# Side-chain changes in a minibinder against an SMI1/KNR4 family protein

The target was a bacterial SMI1/KNR4 family protein.

Target sequence: MALIPEYWKAFIIKNELVGKYCEIPESADLSELDGGNLKLLDENQILNEANEFYPGIAVKKFGYIPVASCSLGSGDPYFININDGANGKLYRIYHDAEMIDDESYNMDEAVNLVLANYTELLKYLCKNGN

Starting binder sequence: GYPGSEEARKISEKNYEFAKRVLRERPDREKILEYIRRFLGYEGGITDPAELERLAEAIYRVLVADVAAQ

Predicted structure:
Amino acid sequence: MALIPEYWKAFIIKNELVGKYCEIPESADLSELDGGNLKLLDENQILNEANEFYPGIAVKKFGYIPVASCSLGSGDPYFININDGANGKLYRIYHDAEMIDDESYNMDEAVNLVLANYTELLKYLCKNGN
Amino acid sequence: GYPGSEEARKISEKNYEFAKRVLRERPDREKILEYIRRFLGYEGGITDPAELERLAEAIYRVLVADVAAQ
């Protein structure tokens, strides 16, 4: 089971972010994709995505923890990395990236940097959705 | 394979091939059905739970048959 960092839990609790939606504009998206639409996950959903579904299963060994789903349905969750520490980067990882062996993606092609600091999500909070 | 079925056409070829890959590597019926339901909602715009269940089951059967034929 992936251990969710205490700094992430604190960030989510302090800012009441569970289940909230963010819309990251294209101008803020470092990945050269067309921005991001995401829903922040609760702890059980994080663990479920990390342990039961791709890409979480395949990237956990590299420190990636899925913290949001795509609210437009791409199937590509959003991740933090424990090696970045508190206030680290936000990533998007392709669920269907090419595998280079039975259990590993080509990580250079699968992982997309979205935000240099995940606390920037606070700037992009949507009105509490429906 | 069977991507020619009307039901399977409700998800993209890319996501169909992804689901097929997962079925070969981690054959877990309920997880495959969950992927398919996600793709049907996302790409197919299907929101009715009964329709999601029916279509996901139909696509799952196509996937299983496709994998068995390979």

All structures and binding effects described here came from computational prediction, and none was measured.

## Trial 1: F39G

Predicted binding was weaker with F39G than for the starting design, which remained the baseline. Phe39, in the binder's third helix, had rested against target His95, and with glycine there the binder could not be placed reliably. Removing the ring probably cost packing, and glycine may also have loosened the helix.

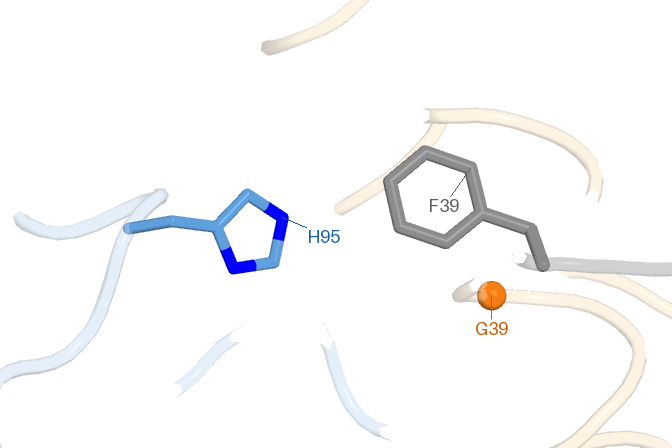
F39G beside target His95, with the old side chain in gray, the new residue in orange and the target in blue. Here and below, any dashes link polar atoms that lie close in one sampled model; the discussion ignores those that don't recur across predictions.

## Trial 2: R21M

R21M was predicted to be neutral and was not kept. Arg21, in the binder's second helix, had leaned on target Met99, whereas methionine found no lasting partner. That contact apparently contributed little in this design.

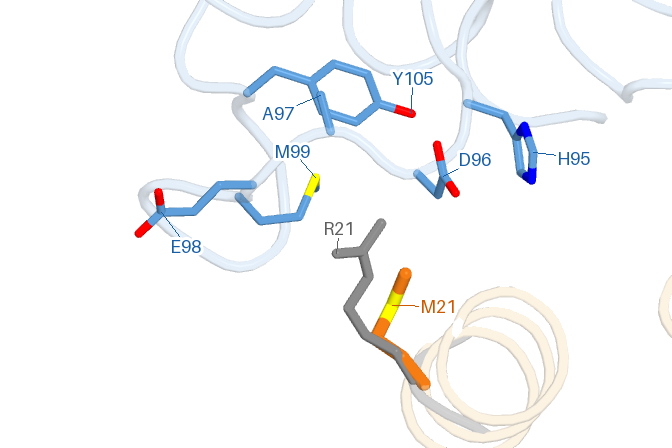
R21M with target residues His95 through Met99 and Tyr105.

## Trial 3: K31N

K31N came out ahead in the prediction and became the baseline. Lys31, in the binder's third helix, had touched target Phe53 and formed a salt bridge with target Glu52. Asparagine kept only the Phe53 contact, while binder Arg26 took over the pairing with Glu52. The arginine may have been the better placed partner for that carboxylate.

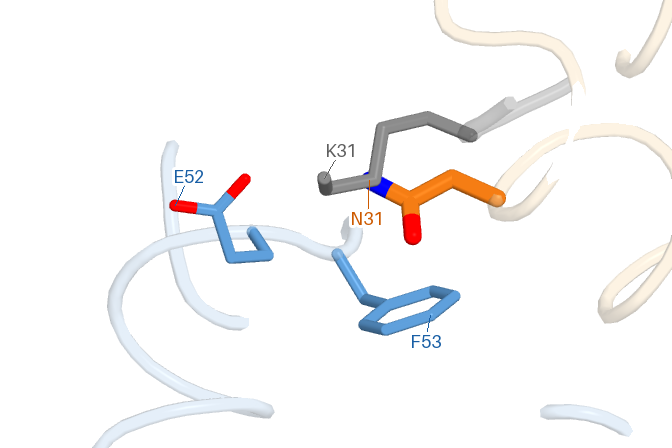
K31N next to target Glu52 and Phe53.

## Trial 4: N31V

Predicted affinity increased with N31V, which was carried forward. Both asparagine and valine lay against target Phe53, so the partner stayed the same. A small nonpolar side chain plausibly suited the aromatic ring better than an amide, which is costly to strip of water.

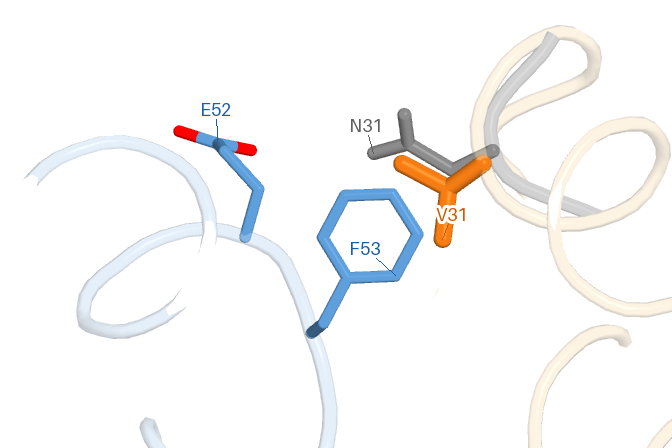
N31V with Glu52 and Phe53 of the target.

## Trial 5: R26F+Y42L

With R26F+Y42L, predicted binding was much weaker, and the baseline stood. The binder's loop residue Arg26 had paired with target Glu52 and lain along Tyr54 and Ile57. Binder Tyr42, in the third helix, had covered the target loop from Leu72 to Ser74. No dependable complex emerged, and the lost charge, the lost tyrosine ring or both could have been responsible.

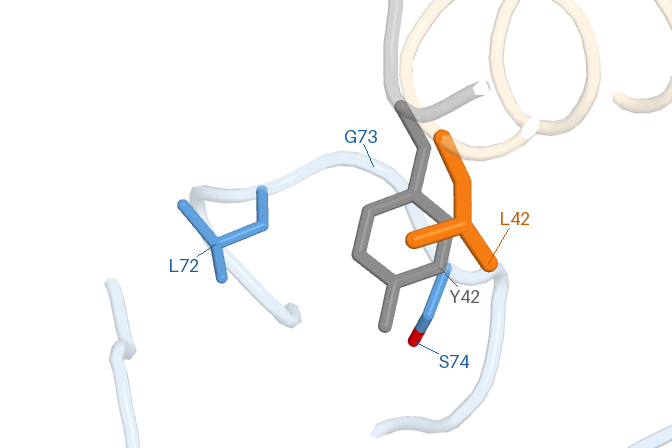
Y42L by target Leu72, Gly73 and Ser74.

## Trial 6: L63V

L63V was predicted to be harmful and was dropped. Neither residue at this site in the binder's fourth helix engaged the target consistently. Binder Arg21 even gained a hydrogen bond to the backbone of target Ala97, so the contacts did not explain the result. Valine, smaller and less suited to helices, may have supported the fold less well.

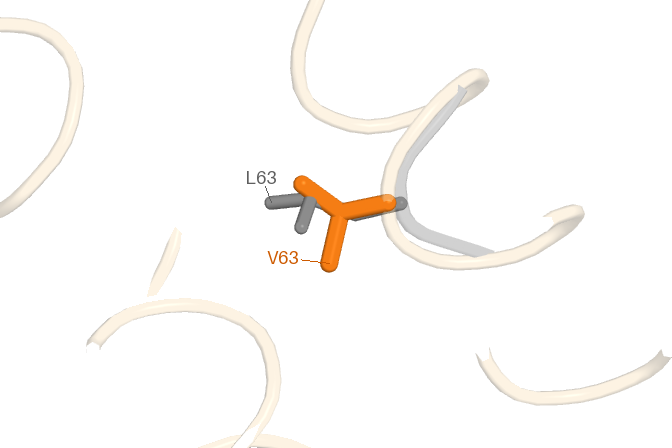
L63V, with no target residue near enough to draw.

## Trial 7: R26V+Y35H

R26V+Y35H fell far behind the baseline in the prediction. Valine could not reproduce binder Arg26's salt bridge to target Glu52. Tyr35, in the binder's third helix, had packed against target Phe53 and hydrogen-bonded to the backbone of Tyr54, a reach that histidine probably lacked. The variant's placement was uncertain, and the effects of the two changes could not be separated.

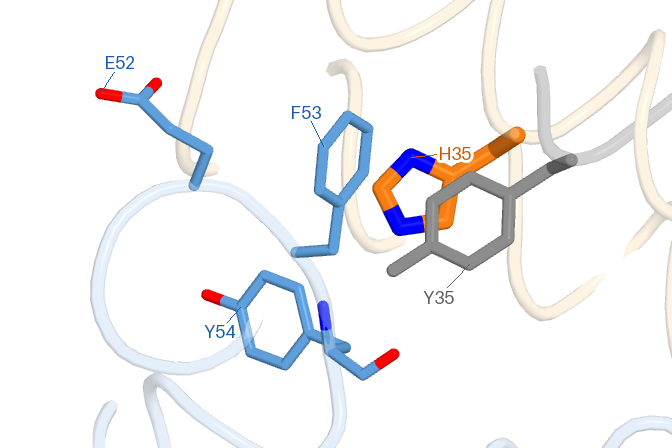
Y35H near target Glu52, Phe53 and Tyr54.

## Trial 8: E34D+Y35F

Predicted affinity decreased sharply with E34D+Y35F, and the pair was discarded. Binder Glu34 and Tyr35 had both contacted target Phe53, but the variant had no well-defined binding mode. Aspartate shortened one side chain, and phenylalanine removed the other's hydroxyl, the likely link to the backbone of target Tyr54. Either loss might have mattered.

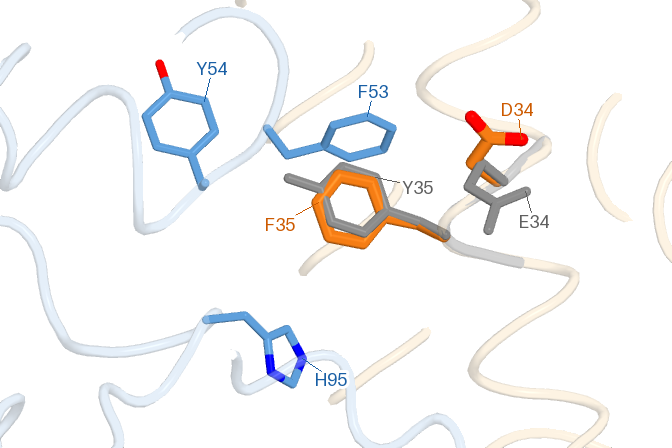
E34D+Y35F laid onto the earlier design's pose, with target Phe53, Tyr54 and His95.

## Trial 9: F18T

F18T was predicted to be strongly deleterious and was not adopted. From the binder's second helix, Phe18 had nestled among target Tyr54, His95 and Asp96. With threonine, the model no longer settled on a convincing complex. A short polar side chain presumably could not span those two target loops as the ring had.

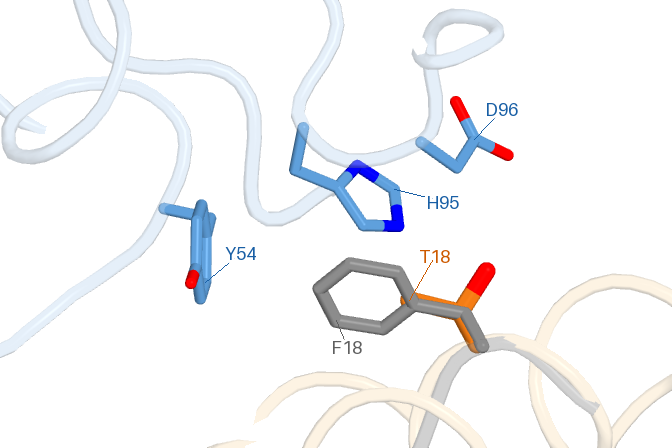
F18T superimposed on the earlier design's pose, with target Tyr54, His95 and Asp96.

## Trial 10: E43D

Predicted binding was stronger with E43D, and the change joined Val31 in the baseline. Neither glutamate nor aspartate at this position in the binder's third helix made a persistent contact with the target. The charge was unchanged, and the interface offered no explanation for the gain.

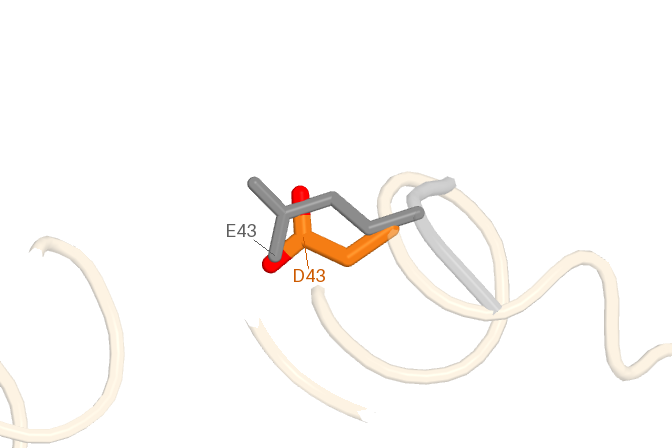
E43D, with no target residue within drawing range.

## Trial 11: Y35T

Y35T came out far behind the new baseline in the prediction. Binder Tyr35 had joined packing on target Phe53 with a hydrogen bond to the Tyr54 backbone, and threonine left the docking unresolved. This single change showed that the position mattered in its own right. A hydroxyl on so short a side chain was apparently no substitute for tyrosine.

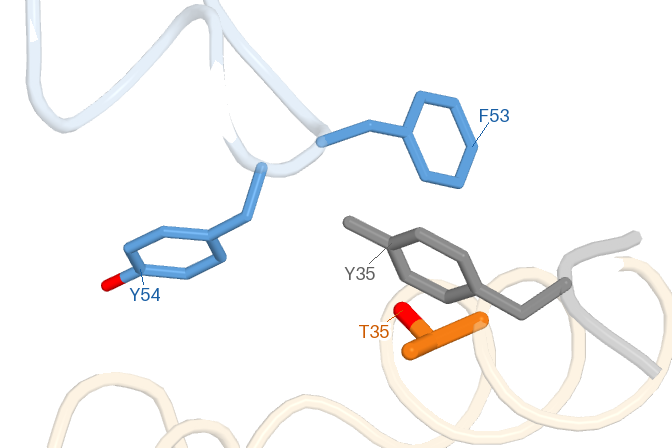
Y35T beside target Phe53 and Tyr54.

## Trial 12: N15D+Q70E

N15D+Q70E was predicted to be very harmful and was set aside. Asn15, in the binder's second helix, had hydrogen-bonded to target His95, while the binder's terminal Gln70 had no regular partner. The variant gave no trustworthy pose. A new carboxylate near target Asp96 was a plausible cause, although neither change was tested alone.

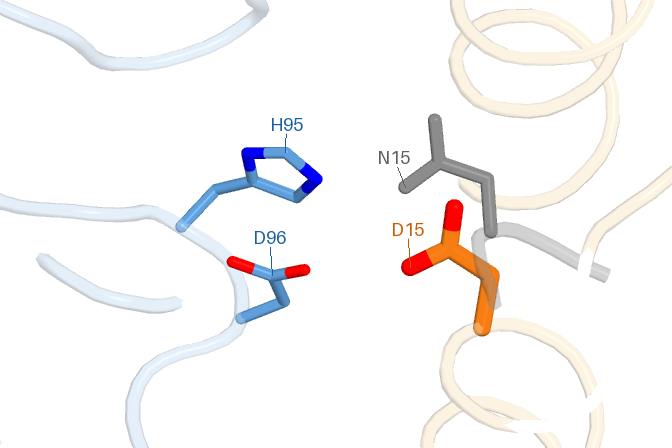
N15D next to target His95 and Asp96.

## Trial 13: E25L

Predicted affinity was essentially unchanged by E25L, so the baseline stayed as it was. Glu25, in the binder's second helix, had sat close to the similarly charged target Asp102, and leucine packed against that residue instead. Easing the presumed repulsion was not enough on its own to give an advantage.

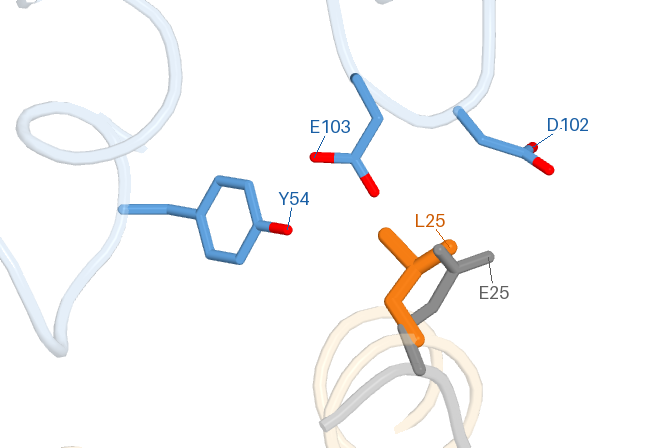
E25L with target Tyr54, Asp102 and Glu103.

## Trial 14: K14D+F18L

K14D+F18L made predicted binding far weaker and was not retained. Lys14, in the binder's second helix, had formed a salt bridge with target Asp96, which binder Phe18 also touched along with target Tyr54 and His95. The variant could not be docked with confidence. Aspartate probably repelled Asp96 and leucine may have filled the ring's space poorly, but their shares were unknown.

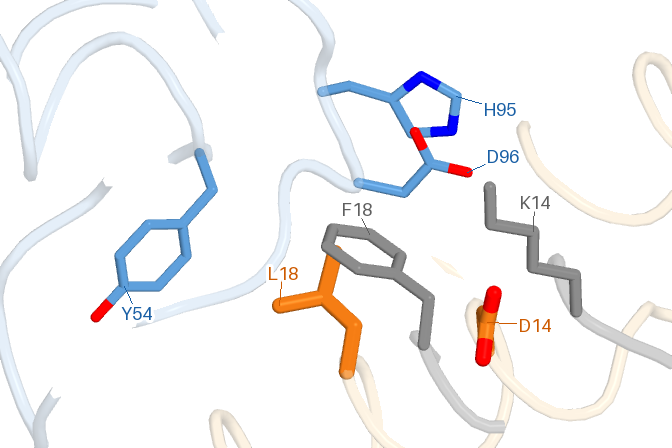
K14D+F18L near target Tyr54, His95 and Asp96.

## Trial 15: K14I+G41E

The prediction put K14I+G41E far behind the baseline. Isoleucine removed the binder's positive charge opposite target Asp96. Glutamate added bulk and charge in the third helix, where binder Gly41 had only grazed target Leu72. With no reliable pose to inspect, a lost salt bridge and crowding both remained possible causes.

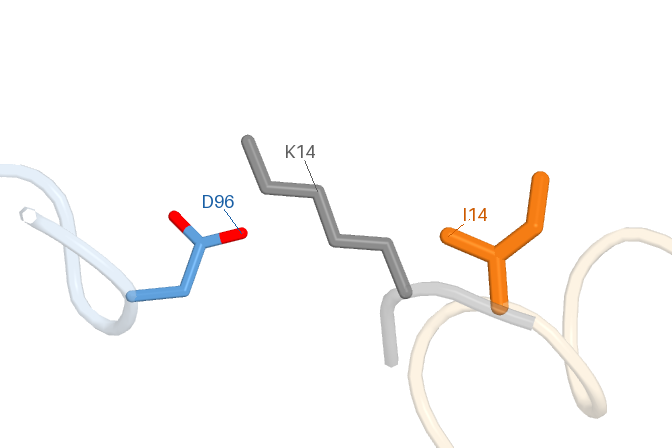
K14I overlaid on the earlier design's pose, beside target Asp96.

## Trial 16: A19L+E25L

A19L+E25L was predicted to be beneficial, and both changes entered the baseline. Binder Leu25 again replaced a like-charge approach to target Asp102 with packing. Position 19, also in the second helix, had no stable target contact before or after, yet binder Arg21 gained hydrogen bonds to the backbones of target His95 and Ala97.

Because E25L alone had been neutral against the same baseline, the gain seemed to need Leu19, by itself or together with Leu25. The larger side chain may have adjusted how the helix sat within the binder.

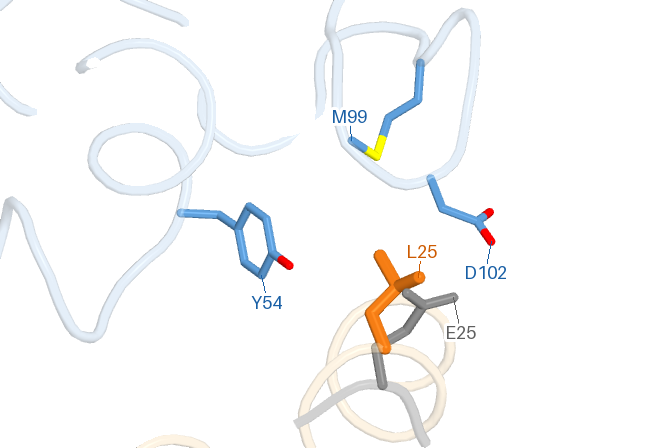
E25L among target Tyr54, Met99 and Asp102.

## Trial 17: F39V

Predicted affinity decreased greatly with F39V, and phenylalanine was retained. Binder Phe39 had packed against target Ser74 and His95, but valine held neither contact. Backbone hydrogen bonds from binder Arg21 to target His95 and from binder Arg26 to target Asn51 also disappeared, as did a like-charge approach between binder Asp28 and target Glu52. Together with F39G, this suggested that the large ring helped seat the wider interface.

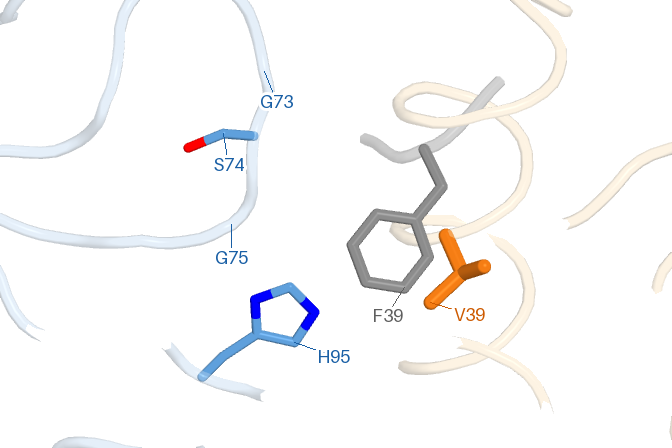
F39V by target Gly73, Ser74, Gly75 and His95.

## Trial 18: L55R

L55R was predicted to be harmless but no improvement, and it was not kept. Neither side chain at this site in the binder's fourth helix held on to the target. Binder Leu25 picked up a contact with target Met99, without evident benefit.

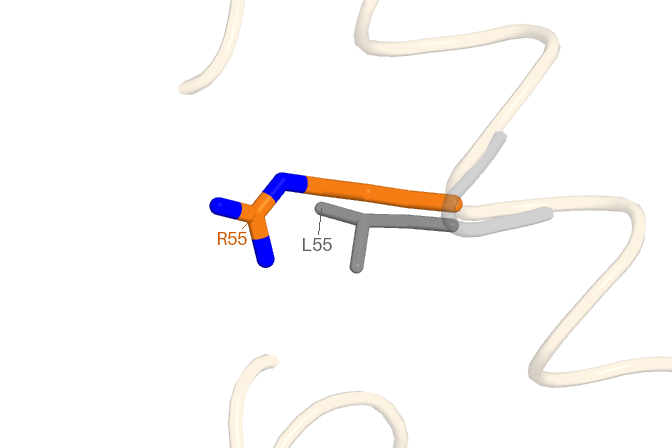
L55R, with no target residue close enough to show.

## Trial 19: S5N

S5N came out about level with the baseline in the prediction and was left out. This loop position near the binder's amino terminus made no sustained target contact with either residue, consistent with its tolerating an exchange of small polar side chains.

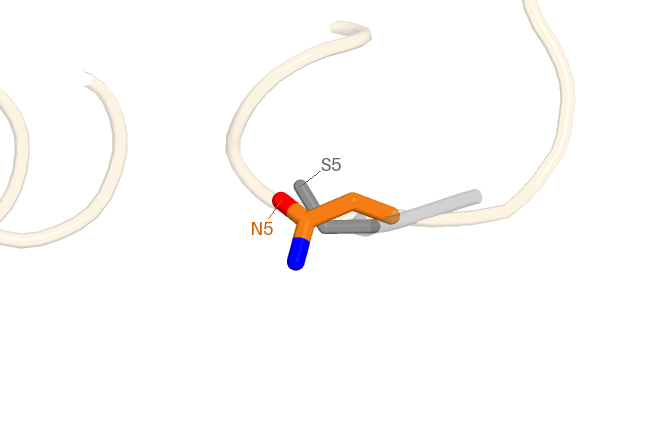
S5N, with the target too distant to be drawn.

## The final design: A19L+E25L+K31V+E43D

The best design was the one from trial 16, and its predicted binding was much stronger than that of the starting binder.

Final binder sequence: GYPGSEEARKISEKNYEFLKRVLRLRPDREVILEYIRRFLGYDGGITDPAELERLAEAIYRVLVADVAAQ

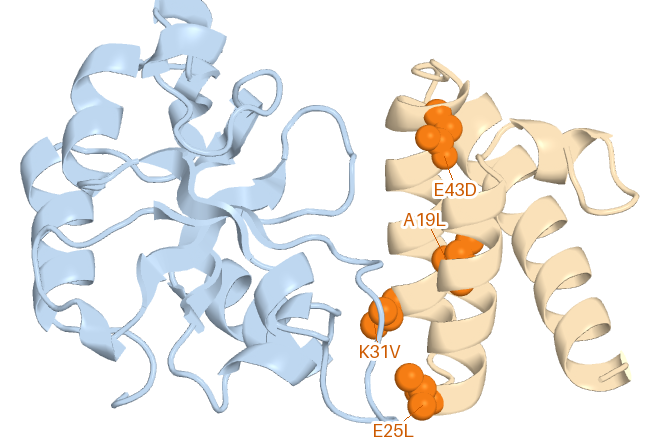
The final complex, with the target in pale blue, the binder in pale orange and the side chains of A19L+E25L+K31V+E43D as orange spheres.

## What this target wanted from a binder

Above all, the predictions favored aromatic side chains against the target's loops. Binder Phe18 met target Tyr54, His95 and Asp96; binder Tyr35 met target Phe53 and the Tyr54 backbone; and binder Phe39 met target Ser74 and His95. Shrinking any one of these rings to a small side chain weakened predicted binding.

Around that center, the favored design set binder Lys14, Arg26 and Arg38 against target Asp96, Glu52 and Glu49, respectively. It also kept binder Asn15 hydrogen-bonded to target His95 and binder Tyr42 over the target's Gly73 loop. The evidence here was less direct, since Arg38 was never varied and the others changed only in pairs.

The predictions also preferred a small nonpolar residue at binder position 31, against target Phe53, along with leucines at binder positions 19 and 25 together and, for no visible reason, aspartate at 43. They disfavored variants that placed acidic side chains near target Asp96 or gave up binder Lys14 or Arg26. Valine at binder position 63 was disfavored as well, so even changes away from the interface called for care.